Substitutions in an antibody Fv directed at a Caulobacter LuxR-family regulator

The target is a LuxR-family transcriptional regulator from Caulobacter, or possibly one domain of it. Its site spans helices and adjoining loops, mixing charged and hydrophobic side chains.

Target sequence: MTTRVLTPRLREVLILASDGLTAIQIGDALGLSYRTVNQYLSDAYKRLGARNRTQAVTIAVQRGEIPLARAAAE

Starting Fv: VH: QVQLVQSGAEVKKPGSSVKVSCKASGYSFIRANIHWVRQAPGQGLEWMGVIIPIIDRIDYNQRFKGRVTITADESTSTAYMELSSLRSEDTAVYYCARQDIYHPSLDYWGQGTLVTVSS VL: DIVMTQTPLSLSVTPGQPASISCRSSRSIDDDDGSRLLHWYLQKPGQSPQLLIYKISNRAIGVPDRFSGSGSGTDFTLKISRVEAEDVGVYYCSQYDDGQYTFGQGTKLEIK

The predicted pose of the binder on its target:
């Protein structure tokens, strides 16, 4: 049983990142400044032990913390 | 061509509930948020809440505290807003509006649904 | 929670003359520029609202160039360089921050 490391907000931000949205676009979707989004992304990377977005998404999917991209399921 | 088509006008008694639908077409439903905004007669716009389908998130205006339920059916590309415990002050036109997740604003609006609450 | 305050609440303009509408937020929408969060809508008589300007200064598709937006911090302005009869309606500013969408109270534009 793997202990989750992402908060709900970090999970939401990372799901949008996994669908290819920029930090600006994520902010637009959630009503946040892009600086706030970048802080969330940085925190998510740290909690997952990732160096970048691609690695963070991969680790989060492998851990079952975010789903495989919903657009791909279509 | 993006289009939001809402259900027809309703007349309701105080204490009852109303459920307004908003059928979206012309885009992939998951790629946009749907906001609900109401306008009482002669008044300004009041935001009620948003559904964000891609992350399964719903945010509400705290002012409605537990009276509003927003849902969606992705298979029919339809969003719903249900307002319970209706009062005369809830008489308004209710709008749905789209926010494309790649753009920051409410770019397409439904035609509005008049809900009249009278005894 | 952010309050958006519009001034004036009503104005009457002779066709061909300029108009200016102010929108103030109760706090800064974004510490850097706020450009993504402030939008303007127009509701013509008997119609649904329509997007006019997004991100402070970007005109929506089909919006004439006589409309312009500007501002930063807490103070934002919509200008119409030459008012036309089709510009009649109620103008709303809005912001979307921390998952909450907030509208100004509206500014009714009429033709003299």
């Amino acid at each position: 049983m793997t202990t989750r490391v992402l908060t709900p907000r970090l999970r939401e931000v990372l799901i949008l990142a996994s669908d290819g949205l920029t930090a600006i676009q994520i902010g637009d979707a959630l009503g946040l400044s892009y600086r706030t989004v970048n802080q969330y992304l940085s925190d998510a990377y740290k909690r997952l032990g990732a160096r970048n977005r691609t690695q963070a998404v991969t680790i989060a999917v492998q851990r079952g913390e975010i789903p495989l991209a919903r657009a791909a399921a279509e | 061509q993006v289009q939001l088509v809402q259900s027809g006008a309703e007349v309701k008694k105080p204490g009852s509930s109303v459920k307004v639908s908003c059928k979206a077409s012309g885009y992939s439903f998951i790629r946009a948020n749907i906001h609900w905004v109401r306008q009482a007669p002669g008044q300004g716009l009041e935001w009620m809440g948003v559904i964000i389908p891609i992350i399964d998130r719903i945010d509400y205006n705290q002012r409605f505290k537990g009276r509003v339920t927003i849902t969606a059916d992705e298979s029919t590309s339809t969003a719903y807003m249900e307002l319970s415990s209706l009062r005369s002050e809830d008489t308004a036109v209710y709008y749905c509006a789209r926010q494309d997740i790649y753009h920051p604003s409410l770019d397409y609006w439904g035609q509005g649904t008049l809900v009249t609450v009278s005894s | 929670d952010i309050v958006m305050t519009q001034t004036p609440l009503s104005l009457s303009v002779t066709p061909g003359q300029p108009a200016s509408i102010s929108c103030r937020s109760s706090r800064s929408i974004d510490d850097d520029d706020g450009s993504r969060l402030l939008h303007w809508y127009l509701q013509k008589p008997g119609q649904s609202p329509q997007l006019l300007i997004y991100k402070i200064s970007n005109r929506a598709i089909g919006v004439p160039d006589r409309f312009s937006g500007s501002g930063s911090g807490t103070d934002f302005t919509l200008k119409i360089s030459r008012v036309e009869a089709e510009d009649v309606g109620v103008y709303y500013c809005s912001q979307y921050d921390d998952g909450q969408y907030t509208f100004g109270q509206g500014t009714k534009l009429e033709i003299k």

Binder residues are marked HC (heavy chain) or LC (light chain) and numbered sequentially along each chain; unmarked residues are the target's. All structures and binding effects here are computed predictions, with no measurement behind them.

In the starting model, the HC reaches E12, I15, L16, D19, L21 and R70, the LC reaches L30, G31 and R35, and both meet D28 and A29. Each design is built on and compared with the best so far, called the reference.

The first design, LC G34L with LC D97Y, is predicted to boost binding. LC L34 rests against L32 and S33, where glycine has no stable contact, while LC Y97, like the aspartate, only grazes G31. Elsewhere, LC L37 gains D28 and G31, and HC backbone hydrogen bonds to R70 disappear. Neither substitution can be credited alone, and both enter the reference.

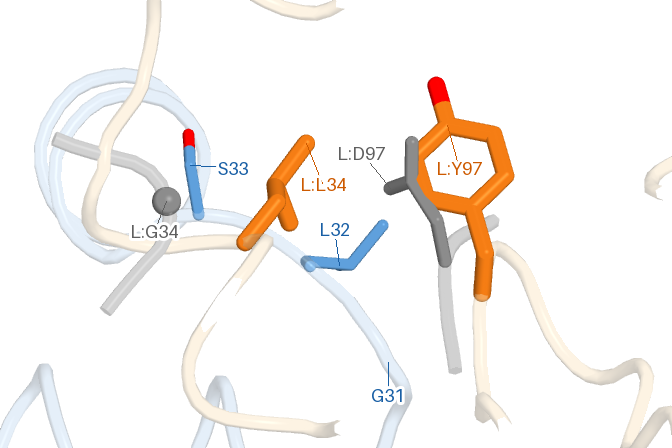
LC G34L and LC D97Y beside G31, L32 and S33, with old side chains gray, new ones orange and target residues blue. These views use one predicted model apiece and draw its polar contacts as dashes; the text counts only contacts that most of the models share.

LC K55Y with LC Y96L scores below the reference. LC Y55 replaces a salt bridge to D28 with a hydrogen bond and packing. LC L96 keeps G31 but loses the tyrosine's hydrogen bond to the A29 backbone and its packing against A29 and L30. Either the lost charge or the lost ring could be responsible, and the pair is dropped.

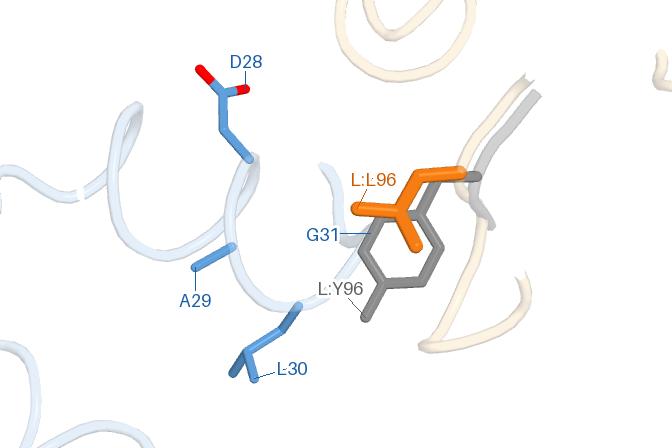
LC Y96L near D28, A29, L30 and G31.

Combining LC L34A and LC D98N leaves predicted binding about the same. Alanine gives up L32 and S33, while LC N98 retains the backbone hydrogen bond with G31. The leucine's packing therefore seems to matter little, unless the substitutions offset each other. Neither is kept.

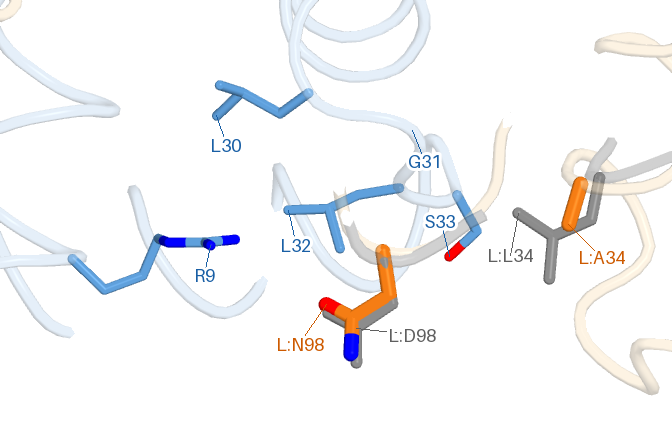
LC L34A and LC D98N with R9 and L30 through S33.

LC R36K is predicted to diminish binding. Arginine forms a salt bridge with D28, whereas lysine finds no lasting partner, and LC D33 also loses its hydrogen bond to the Y34 backbone. Positive charge alone appears insufficient, perhaps because arginine's reach and broad guanidinium group matter. Arginine stays.

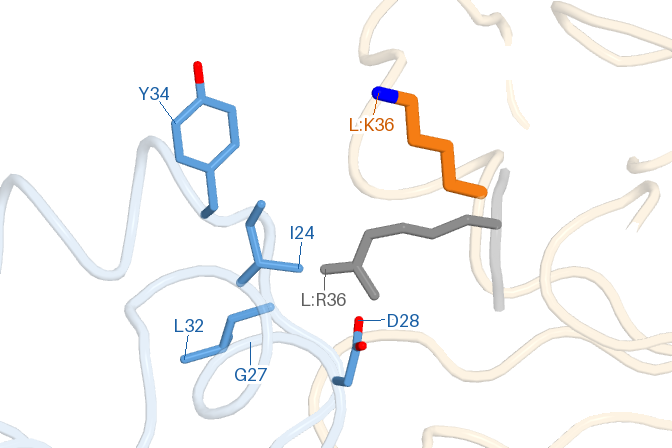
LC R36K near I24, G27, D28, L32 and Y34.

LC G99T scores above the reference and is carried forward. Glycine only brushes L30, but threonine lies against it and forms a backbone-to-backbone hydrogen bond with it. Neighbouring LC D98 gains its own backbone bond to L30 and contact with L32, although LC L37 leaves D28. The less flexible, branched residue may steady the loop for pairing with the target's main chain.

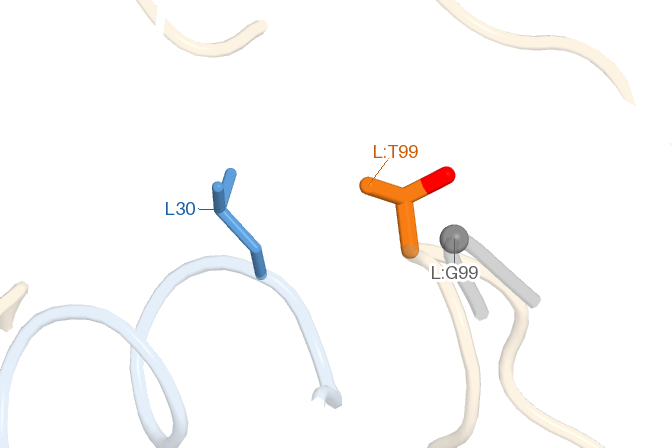
LC G99T beside L30.

With HC P104Q and LC D33R, the design scores far below the reference. HC Q104 touches D28 as proline does. LC R33 abandons S33 and Y34 for I24 and a salt bridge with D28. Meanwhile, HC Q99 loses its hydrogen bond to the D28 backbone, and HC Y102 loses L21 and Q25. Disturbance of HC CDR3 may outweigh the new bridge, and both substitutions are discarded.

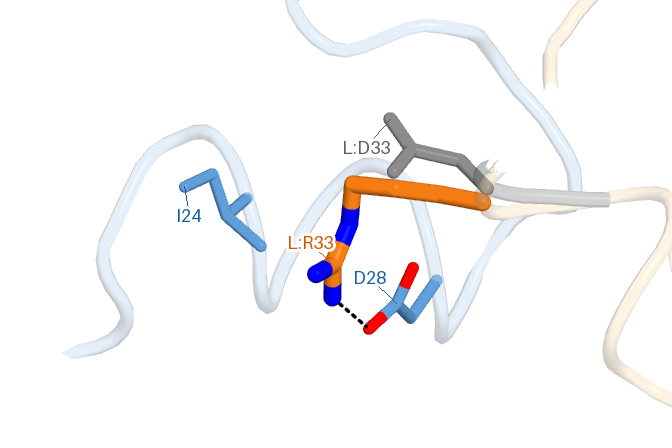
LC D33R near I24 and D28, with the old binder laid onto the new pose.

LC R36I with LC T99F is predicted to diminish binding sharply. Isoleucine forfeits the salt bridge to D28. LC F99 preserves threonine's interactions with L30 and also reaches R9, while LC D33 loses packing against S33 and Y34. The missing arginine is a plausible cause, given LC R36K, but phenylalanine's bulk may contribute. The reference stands.

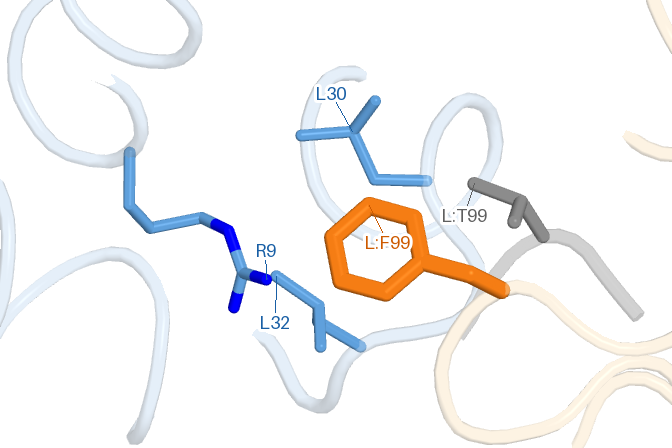
LC T99F with R9, L30 and L32.

HC P104R on its own scores far below the reference and is rejected. Proline sits against D28, but the arginine variant cannot be placed reliably, so its contacts offer no explanation. Proline's compact, rigid ring may help shape HC CDR3.

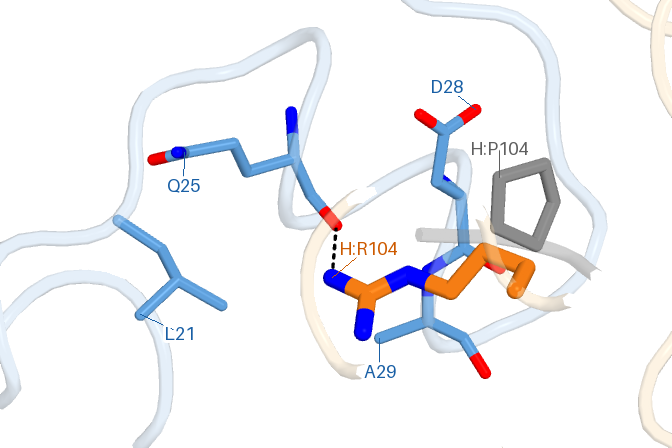
HC P104R with L21, Q25, D28 and A29.

Together, HC N33Q and LC D33N are predicted to boost binding. HC Q33 maintains the hydrogen bond to the A29 backbone, and LC N33 keeps S33 while releasing Y34. LC D32 gains a salt bridge with R35 and LC L37 returns to D28, though LC L34 loses S33 and LC D98 loses L32. Removing a charge from this aspartate-rich LC loop may help it settle, but the substitutions' effects cannot be separated. Both join the reference.

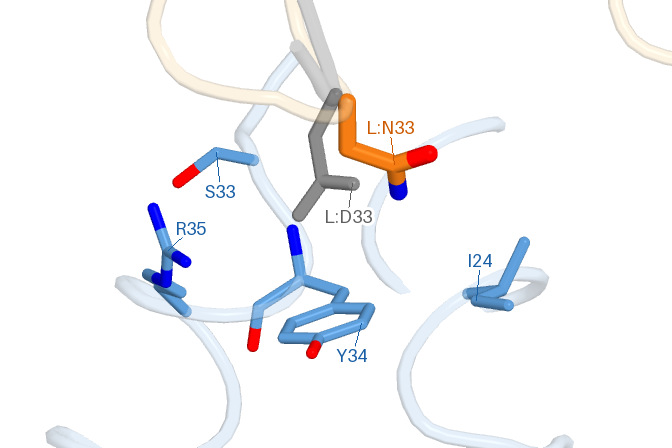
LC D33N near I24, S33, Y34 and R35.

HC Y102N scores about level with the reference and is not adopted. Tyrosine lies against L21, whereas asparagine merely skims Q25, suggesting that the aromatic contact is dispensable.

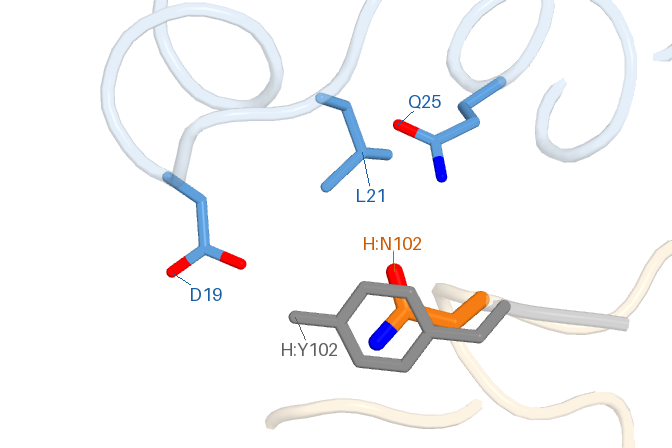
HC Y102N with D19, L21 and Q25.

LC D31Y makes little difference to predicted binding. Aspartate has no persistent contact, while tyrosine hydrogen-bonds to the G31 backbone and leans on S33. These additions bring no evident benefit, and aspartate remains.

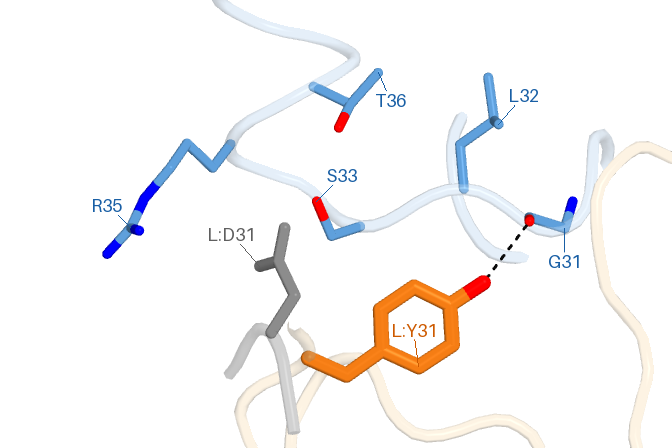
LC D31Y near G31, L32, S33, R35 and T36.

Pairing HC P104L with LC Y96N is predicted to diminish binding. Leucine retains proline's contact with D28, but LC N96 loses the hydrogen bond to A29 and the packing along A29 to G31, leaving only a faint touch on G31. Salt bridges from HC E74 to R70 and LC R36 to D28 appear without compensating. Loss of the tyrosine is a likely contributor, though loss of proline may also count. Neither substitution is retained.

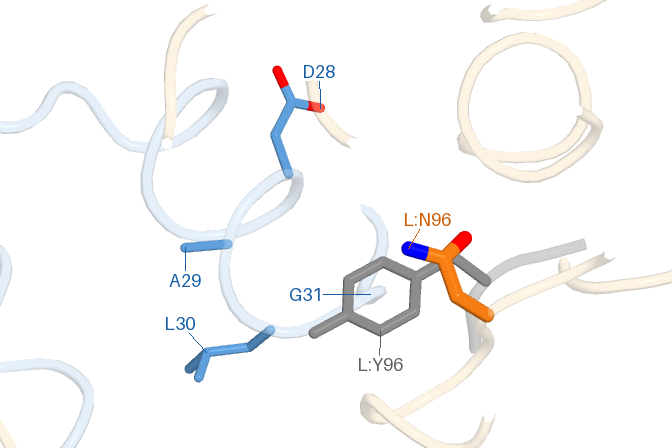
LC Y96N beside D28, A29, L30 and G31.

HC I54L with LC L37S scores on a par with the reference, which is unchanged. HC L54 keeps D19 and R70 and adds L16, but lacks the backbone hydrogen bond to R70. LC S37 relinquishes D28 and G31. New interactions with R70 from HC R31 and HC E74 may balance these losses.

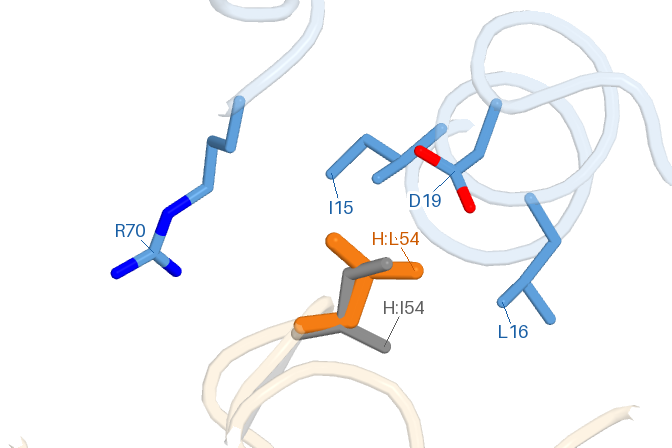
HC I54L with I15, L16, D19 and R70.

Predicted binding holds steady with LC D98L, which is not carried forward. Leucine trades the salt bridge with R9 for contact with L32, and the backbone hydrogen bonds to L30 and G31 persist. As with asparagine here, the main chain seems to matter more than the side chain.

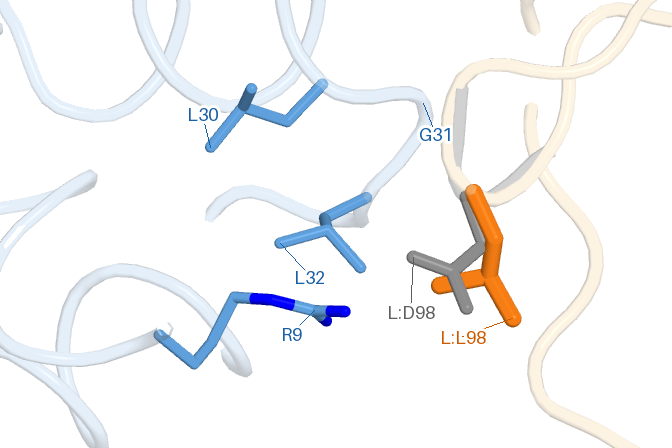
LC D98L near R9, L30, G31 and L32.

HC I30R with HC Y102L scores much like the reference and does not replace it. HC R30 loses isoleucine's marginal contact with R70, and HC L102 meets L21 as tyrosine does. Both positions appear tolerant.

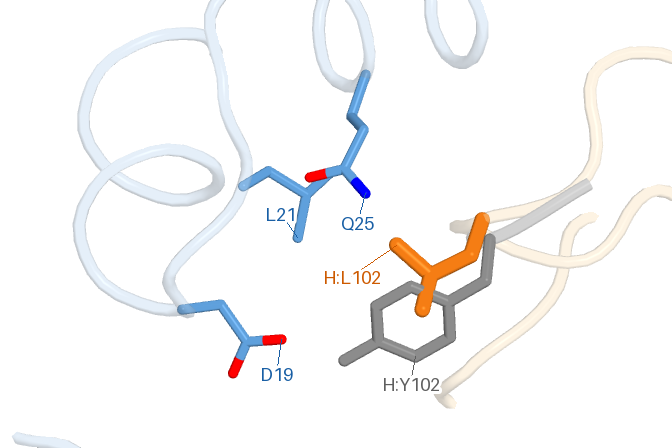
HC Y102L beside D19, L21 and Q25.

The best design overall carries HC N33Q, LC D33N, LC G34L, LC D97Y and LC G99T. It scores far above the starting Fv, and its interface is modelled with confidence.

Final Fv: VH: QVQLVQSGAEVKKPGSSVKVSCKASGYSFIRAQIHWVRQAPGQGLEWMGVIIPIIDRIDYNQRFKGRVTITADESTSTAYMELSSLRSEDTAVYYCARQDIYHPSLDYWGQGTLVTVSS VL: DIVMTQTPLSLSVTPGQPASISCRSSRSIDDDNLSRLLHWYLQKPGQSPQLLIYKISNRAIGVPDRFSGSGSGTDFTLKISRVEAEDVGVYYCSQYYDTQYTFGQGTKLEIK

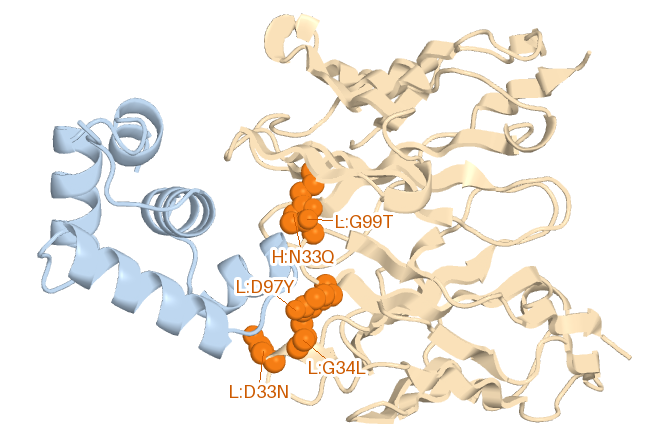
The final complex, with the target pale blue, the binder pale orange and side chains that differ from the start as orange spheres.

The predictions favor a binder that follows the target from D28 to G31 and hydrogen-bonds to its backbone. A small branched threonine suits LC 99, and the paired substitutions point to tyrosine at LC 96, with glutamines at HC 33 and HC 99 supplying further bonds. Near D28, they favor proline at HC 104, possibly lysine at LC 55, and arginine at LC 36, although that arginine's salt bridge is absent from the final model. Neutral asparagine appears to suit LC 33. HC R31 and HC R57 pair with D19 and E12, and HC I55 and HC I101 cover hydrophobic surface, though these positions are untested.

HC 102 and LC 98 accept varied side chains, and extra contacts alone need not improve predicted binding. The changes to avoid are lysine or isoleucine at LC 36, arginine at HC 104 and, on evidence from pairs only, other replacements of that proline, smaller residues at LC 96 and arginine at LC 33.